Designing a minibinder against an Acidaminococcus DUF2007 domain-containing protein

This site on a DUF2007 domain-containing protein from Acidaminococcus poses a mixed chemical problem. Its strands and nearby loops present backbone groups and charged, hydroxyl-bearing and greasy side chains close together, and a binder must compensate for the water it displaces from the polar ones.

Target sequence: MGLFVREKLIYKERGKKEEWKRAQALLKEAGLKLSVTELPGEAPICGCGAKLDIRDFGPQGKIDRNFYYIDVPEKDYEKARTLLMEAGFSAQ

Starting binder, 68 residues: SFELDMLIYEVMRRLGRRGEVKLIDEGNGIYLLIVRIRDENDNEIVIPVEGTARRIIRALREILRALQ

Predicted starting complex, target first:
């Protein structure tokens, strides 16, 4: 990997890990170079006055709250955006 | 911007092999900066900062001070 590279956001969703993987596959099959990021959706819980999300306490306890990003070099932005939209994905 | 690029370069230089810097343009003047740092205990610290270029510049300056 070289030095710093600026990229443009093409995909941003919360809790849609499988869709994010499918979007990646589509863009890779089209020959695009992409960068991906997965970030936690919440900070660690503060004990005092903390707000609880009732959805975290369901029977499964595994609600995906992460943020999922795909970004591409600026030169590929329009092509990537078009590919995602034509396949029915959310695109930025 | 010239200042933003220079600050990112400085952070990358000080991190060397221990870190990675990525700047993502979200559109509408908003950016997402992601700085990954391996600390002295081999733990990875991920610093996400979202905001305008001004906020990103401020965050980079704070990170540079912390890397001294």
């Amino acid at each position: 990997m070289g030095l710093f590279v600026r990229e443009k956001l093409i995909y941003k969703e919360r809790g849609k890990k499988e869709e994010w993987k499918r979007a990646q596959a589509l863009l890779k099959e089209a020959g695009l170079k992409l960068s991906v990021t997965e970030l936690p959706g919440e900070a660690p819980i503060c004990g005092c006055g903390a707000k609880l999300d009732i959805r975290d306490f369901g029977p499964q306890g595994k609600i995906d709250r992460n943020f999922y990003y795909i970004d591409v070099p600026e030169k590929d932005y329009e092509k990537a955006r078009t590919l995602l939209m034509e396949a029915g994905f959310s695109a930025q | 911007s010239f200042e933003l690029d220079m600050l990112i370069y400085e952070v990358m230089r000080r991190l060397g092999r221990r870190g990675e810097v990525k700047l993502i343009d979200e559109g509408n003047g908003i950016y997402l900066l992601i700085v990954r740092i391996r600390d002295e205990n081999d733990n990875e610290i991920v610093i996400p900062v979202e905001g305008t270029a001004r906020r990103i510049i401020r965050a980079l300056r704070e990170i540079l001070r912390a890397l001294q």

At the start, the binder's first strand pairs with the backbone of target Glu7 and Leu9, its first helix lies against the target's N-terminal loop, and its other strands add side-chain contacts. All structures and binding outcomes here are computer predictions, not measurements. Each variant is compared with the parent sequence, the best design so far, and substitutions always refer to the binder.

Problem: Do E20R and N43R make this a weaker binder?

Solution: No, predicted binding is stronger, and both are kept. Neither position, on the first and third strands, touches the target steadily before or after, so the contacts do not explain the gain.

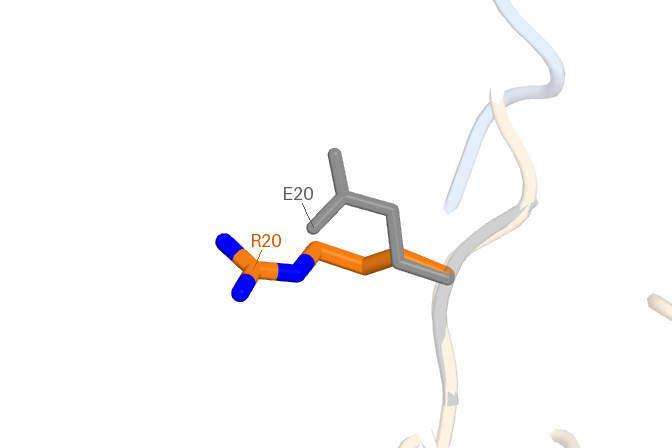
E20R, with no target residue near enough to draw; close-ups show old side chains in gray, new ones in orange and target residues in blue. Throughout, dashed lines are the polar contacts of just the one model drawn; some don't hold up in repeat predictions, and the text doesn't count them.

Problem: Does the variant with E44V and P48M bind more tightly than the parent sequence?

Solution: No, predicted binding is far weaker, and both are dropped. On the binder's third strand, Pro48 rests against target Leu39, while Glu44 has no lasting contact. Flexible methionine may fit poorly where a compact ring sat, but the variant cannot be placed reliably, and either change could be responsible.

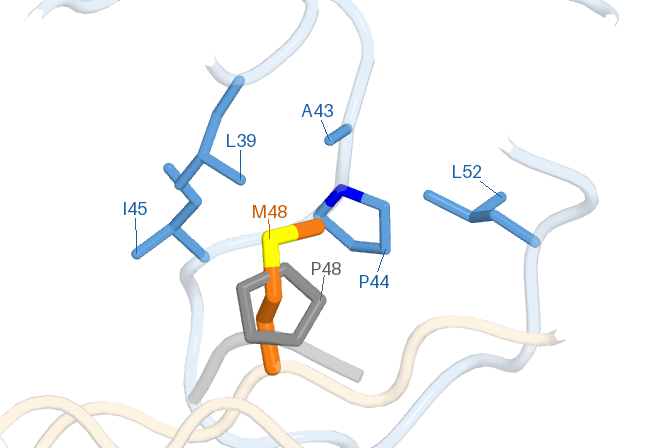
P48M, with target Leu39, Ala43, Pro44, Ile45 and Leu52.

Problem: Which way does E62R shift affinity?

Solution: Neither way; predicted affinity is about the same, and the parent sequence stays. This second-helix position makes no steady target contact with either charge.

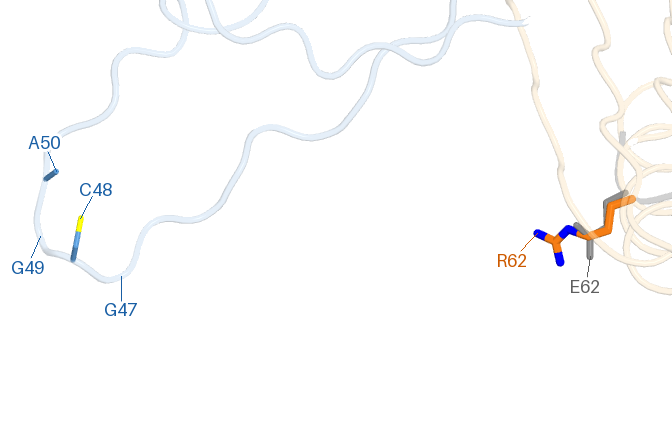
E62R, with target Gly47, Cys48, Gly49 and Ala50.

Problem: What effect do D5Y and I8A have on binding?

Solution: A favourable one: predicted binding improves, and both carry forward. In the binder's first helix, Asp5 forms a salt bridge with target Arg6, whereas Tyr5 lies against that arginine. Ala8, like the isoleucine it replaces, touches target Phe4. The binder also shifts, so a broad ring and a smaller neighbour may together seat the helix better.

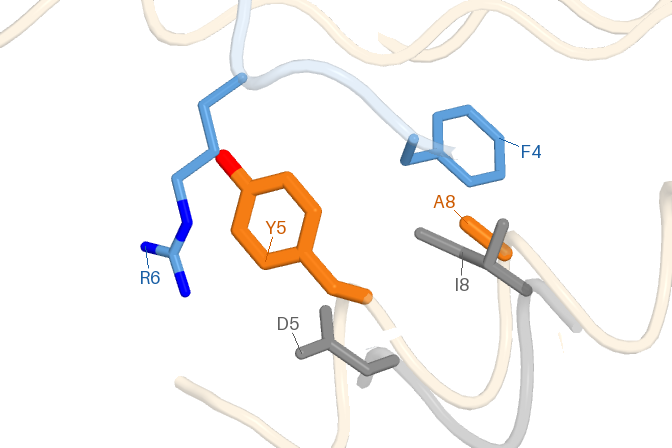
D5Y and I8A, with target Phe4 and Arg6.

Problem: Is Y9T with K22T a gain-of-affinity pair?

Solution: No, predicted affinity falls sharply, and the pair is discarded. Binder Tyr9 covers target Gly2 and Phe4, while first-strand Lys22 hydrogen-bonds to target Ser35 and Thr37 and forms a salt bridge with Asp71. Threonine probably lacks the reach for either job, though the variant's placement is uncertain.

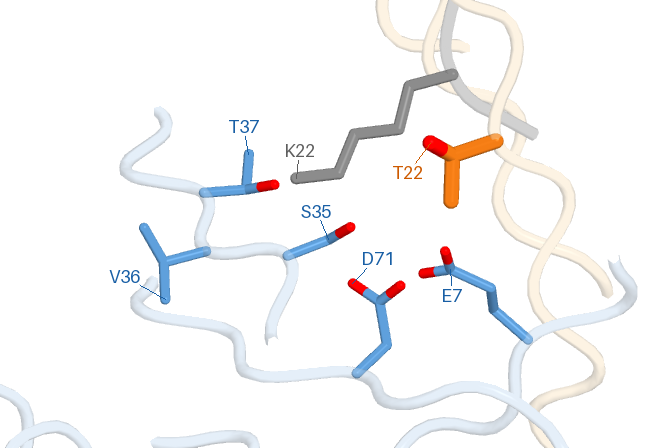
K22T, with target Glu7, Ser35, Val36, Thr37 and Asp71.

Problem: Does Q68N weaken the binder?

Solution: No, modelled binding is roughly equivalent, and the parent sequence stands. Neither amide at the binder's C-terminus engages the target steadily.

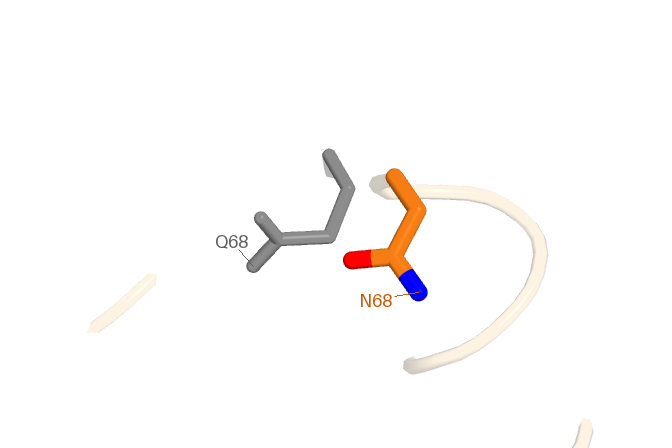
Q68N, with no target residue near enough to draw.

Problem: Do A8V and E62R give tighter binding?

Solution: No, computed binding is essentially unchanged, and neither is adopted. Binder Val8 meets target Phe4 as alanine does, and position 62 still has no regular partner.

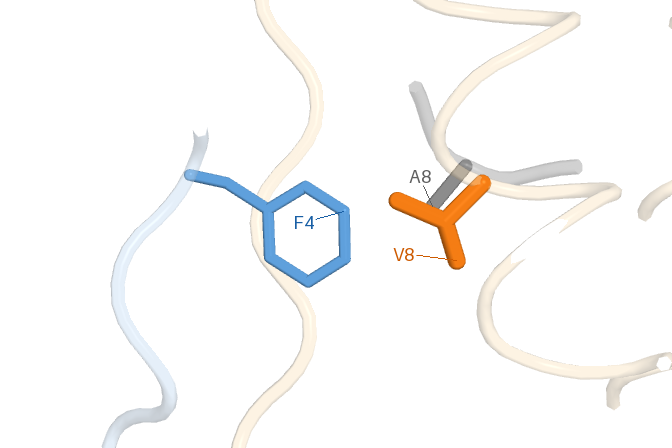
A8V, with target Phe4.

Problem: In which direction do V21L and K22N move affinity?

Solution: Downward; expected affinity drops steeply, and neither is kept. Binder Val21 sits against target Phe4, and Lys22 links target Ser35, Thr37 and Asp71. No dependable bound arrangement emerges. Leucine may crowd the ring, or short, neutral asparagine may fail to replace lysine.

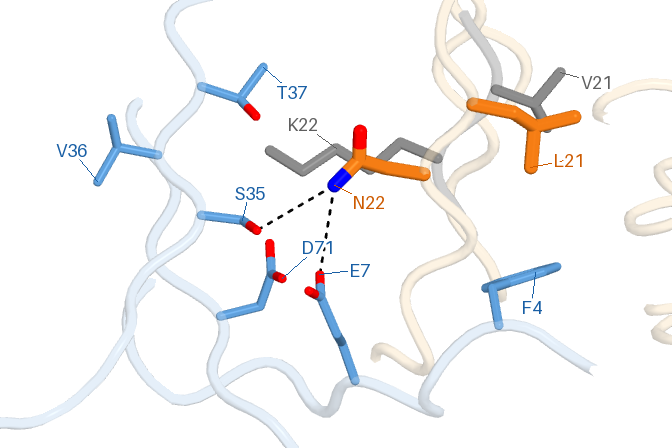
K22N and V21L, with target Phe4, Ser35, Thr37 and Asp71 among the residues drawn.

Problem: How do D25M and L32W affect binding?

Solution: Unfavourably: predicted binding suffers greatly, and both are set aside. Binder Asp25 pairs through its backbone with target Glu7 and Leu9, and second-strand Leu32 touches target Tyr69. Methionine could make the same backbone bonds, so tryptophan's bulk is a plausible cause, but without a trustworthy structure or separate substitutions this remains a guess.

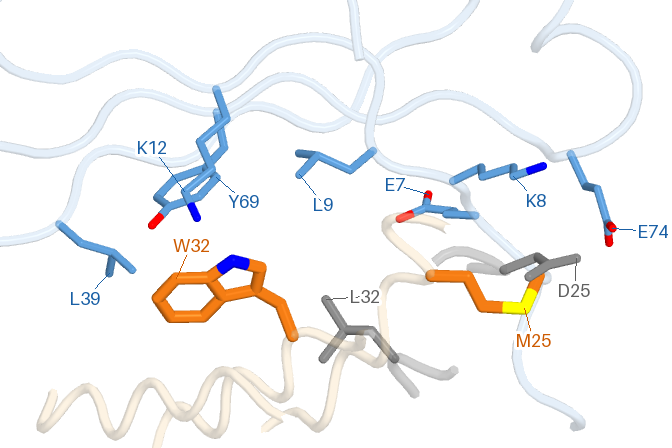
D25M and L32W, with target residues including Glu7, Leu9 and Tyr69.

Problem: Is I34V a gain-of-affinity substitution?

Solution: Yes, predicted affinity improves, and Val34 joins the parent sequence. This second-strand side chain exchanges contact with target Thr37 for Leu39. Valine keeps the branching that suits a strand and may fit better against the greasier partner. The gain comes even though binder Lys22 loses its salt bridge with target Asp71.

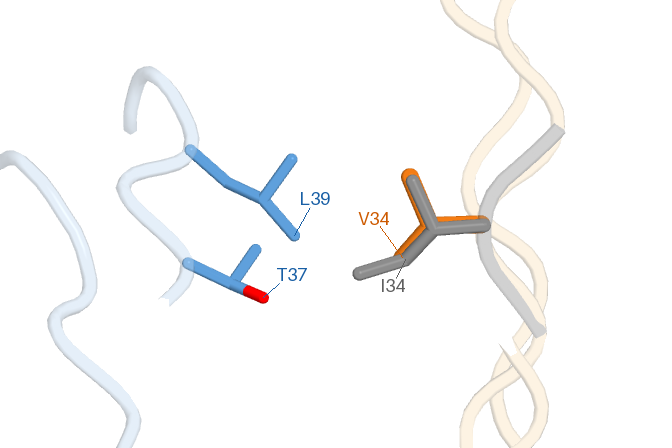
I34V, with target Thr37 and Leu39.

Problem: Does A8V alone make this parent sequence a weaker binder?

Solution: Yes, it is predicted to be weaker, so Ala8 stays. Both residues touch target Phe4, and binder Lys22 even regains its bridge to target Asp71, so the contacts give no clear reason. The earlier neutral result had Arg62 and Ile34 in the binder, suggesting that valine's effect depends on context.

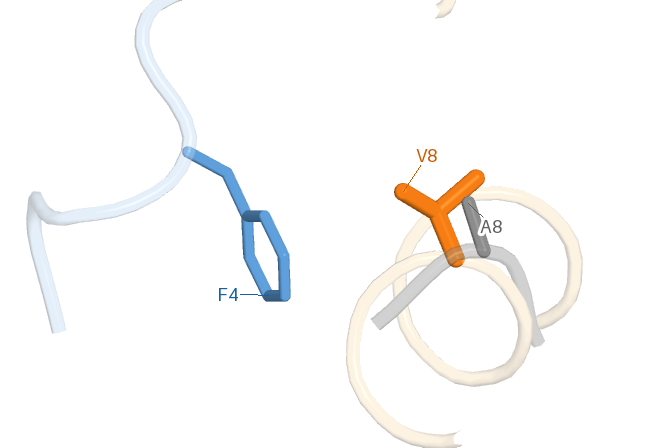
A8V, with target Phe4.

Problem: Does the variant with Y9M and D25E bind more tightly?

Solution: No, modelled binding is weaker, and it is dropped. Binder Tyr9 spans target Met1 and Phe4, whereas Met9 reaches only Phe4. Binder Glu25 preserves the backbone pairing but trades contact with target Lys8 for a salt bridge to Arg6, and binder Leu23 gains contact with target Phe4. These additions may not repay the lost packing.

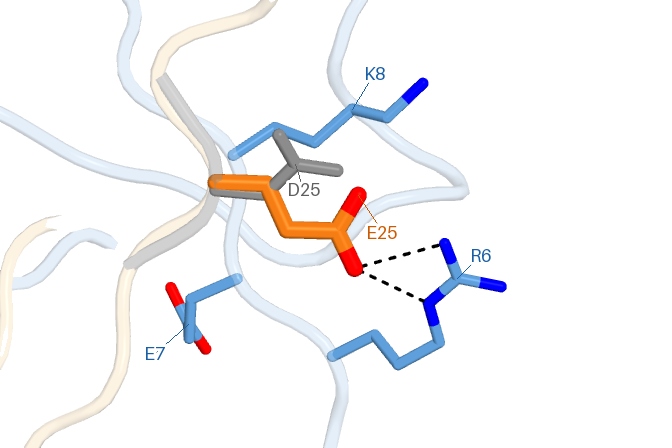
D25E, with target Arg6, Glu7 and Lys8.

Problem: Which way do Y5W and E50D shift affinity?

Solution: Far downward in the prediction, so neither carries forward. Binder Trp5 adds target Phe4 to its Arg6 contact, binder Tyr9 picks up target Gly2, and third-strand Asp50 retains the salt bridge to target Lys12. The contacts do not account for the loss; an oversized ring or a strained bridge is possible.

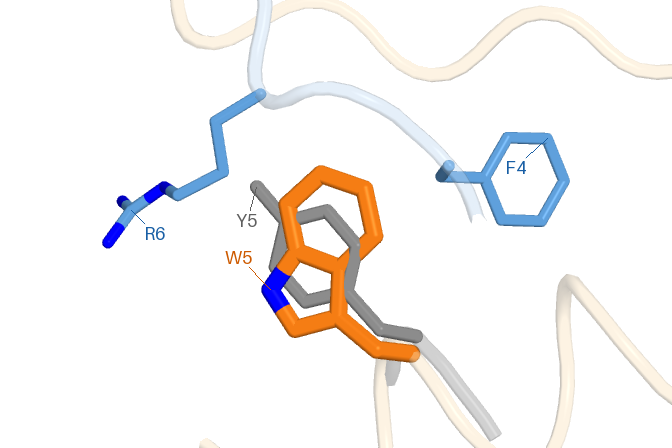
Y5W, with target Phe4 and Arg6.

Problem: How would you characterise the effect of V21Y and K22T?

Solution: Very unfavourable for computed binding, and the parent sequence remains. Binder Val21 only grazes target Phe4, while Lys22 hydrogen-bonds to target Ser35, Thr37 and the Val36 backbone. The variant finds no convincing position, perhaps because those bonds are lost or tyrosine is too large.

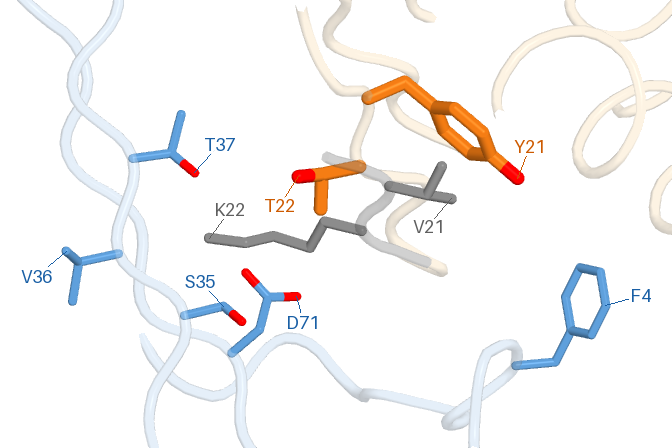
K22T and V21Y, with target Phe4, Ser35, Val36, Thr37 and Asp71.

Problem: Is K22Q a gain-of-affinity substitution?

Solution: No, it greatly reduces predicted affinity, and Lys22 stays. Glutamine keeps the hydrogen bond to target Thr37 but loses those to Ser35 and the Val36 backbone. This single change suggests that lysine's length and charged tip matter, consistent with the losses in every paired variant that replaces it.

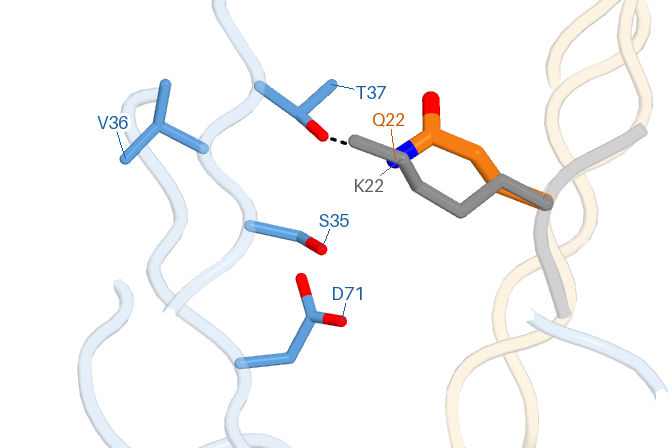
K22Q, with target Ser35, Val36, Thr37 and Asp71.

Problem: Might F2M and R36Y make this a weaker binder?

Solution: No, it is expected to be stronger, and both are kept. Binder position 2, in the first helix, has no steady contact either way. On the second strand, Arg36 brushes target Thr37, Glu38 and Leu39, and Tyr36 brushes only Thr37. Such faint contacts leave the gain unexplained.

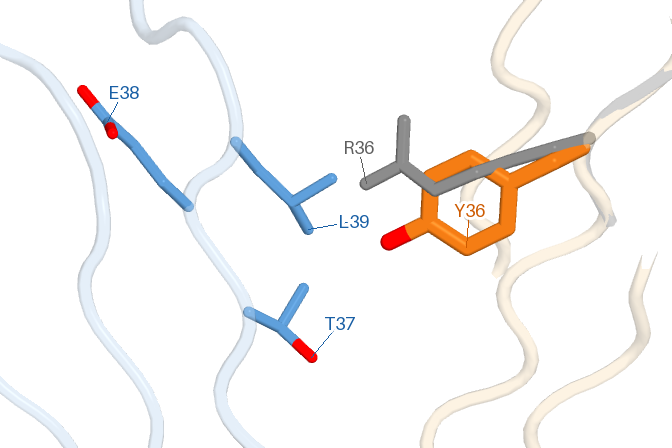
R36Y, with target Thr37, Glu38 and Leu39.

Problem: Do Y5D and Y9E give tighter binding than the parent sequence?

Solution: No, predicted binding is much weaker, and both tyrosines stay. Binder Tyr5 lies against target Phe4 and Arg6; Asp5 still touches Phe4 and forms a salt bridge with Arg6. Binder Glu9 keeps target Phe4 but loses Met1. Carboxylates are costly to strip of water and probably cover this greasy patch poorly.

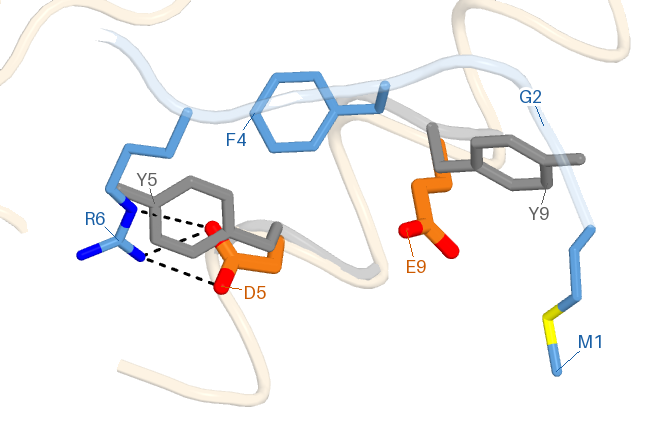
Y9E and Y5D, with target Met1, Gly2, Phe4 and Arg6.

The best design overall carries F2M, D5Y, I8A, E20R, I34V, R36Y and N43R. It is predicted to bind far better than the start, with a confidently modelled interface.

Final sequence: SMELYMLAYEVMRRLGRRGRVKLIDEGNGIYLLVVYIRDENDREIVIPVEGTARRIIRALREILRALQ

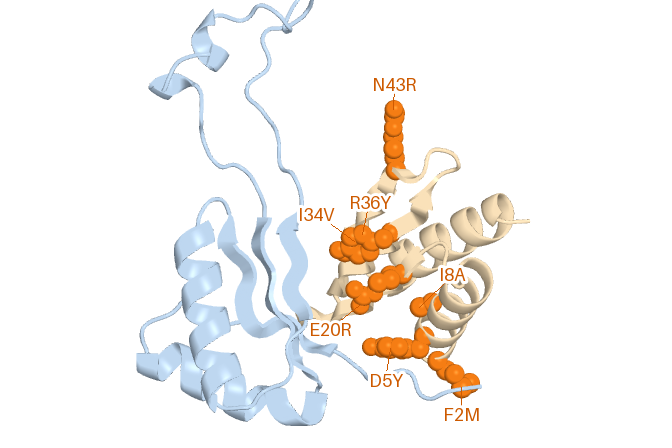
The final complex, with the target pale blue, the binder pale orange and side chains that differ from the start as orange spheres.

The predictions favour a binder that covers target Phe4 and its neighbours with Tyr5, Tyr9 and Met12, with a small alanine at position 8. They favour backbone pairing at binder position 25, and the long, positive Lys22 reaching target Thr37 and the Val36 backbone. Modest nonpolar side chains complete the packing: binder Ile24 against target Leu9, Leu32 against target Tyr69, and Val34 and Pro48 against target Leu39. Binder Glu26 and Glu50 supply acids for target Lys12.

The clearest thing to avoid is a shorter, neutral residue at binder position 22. The predictions also disfavour acids at both 5 and 9, loss of the ring at 9, and bulkier residues at 5, 21, 32 or 48, although these warnings all come from paired substitutions.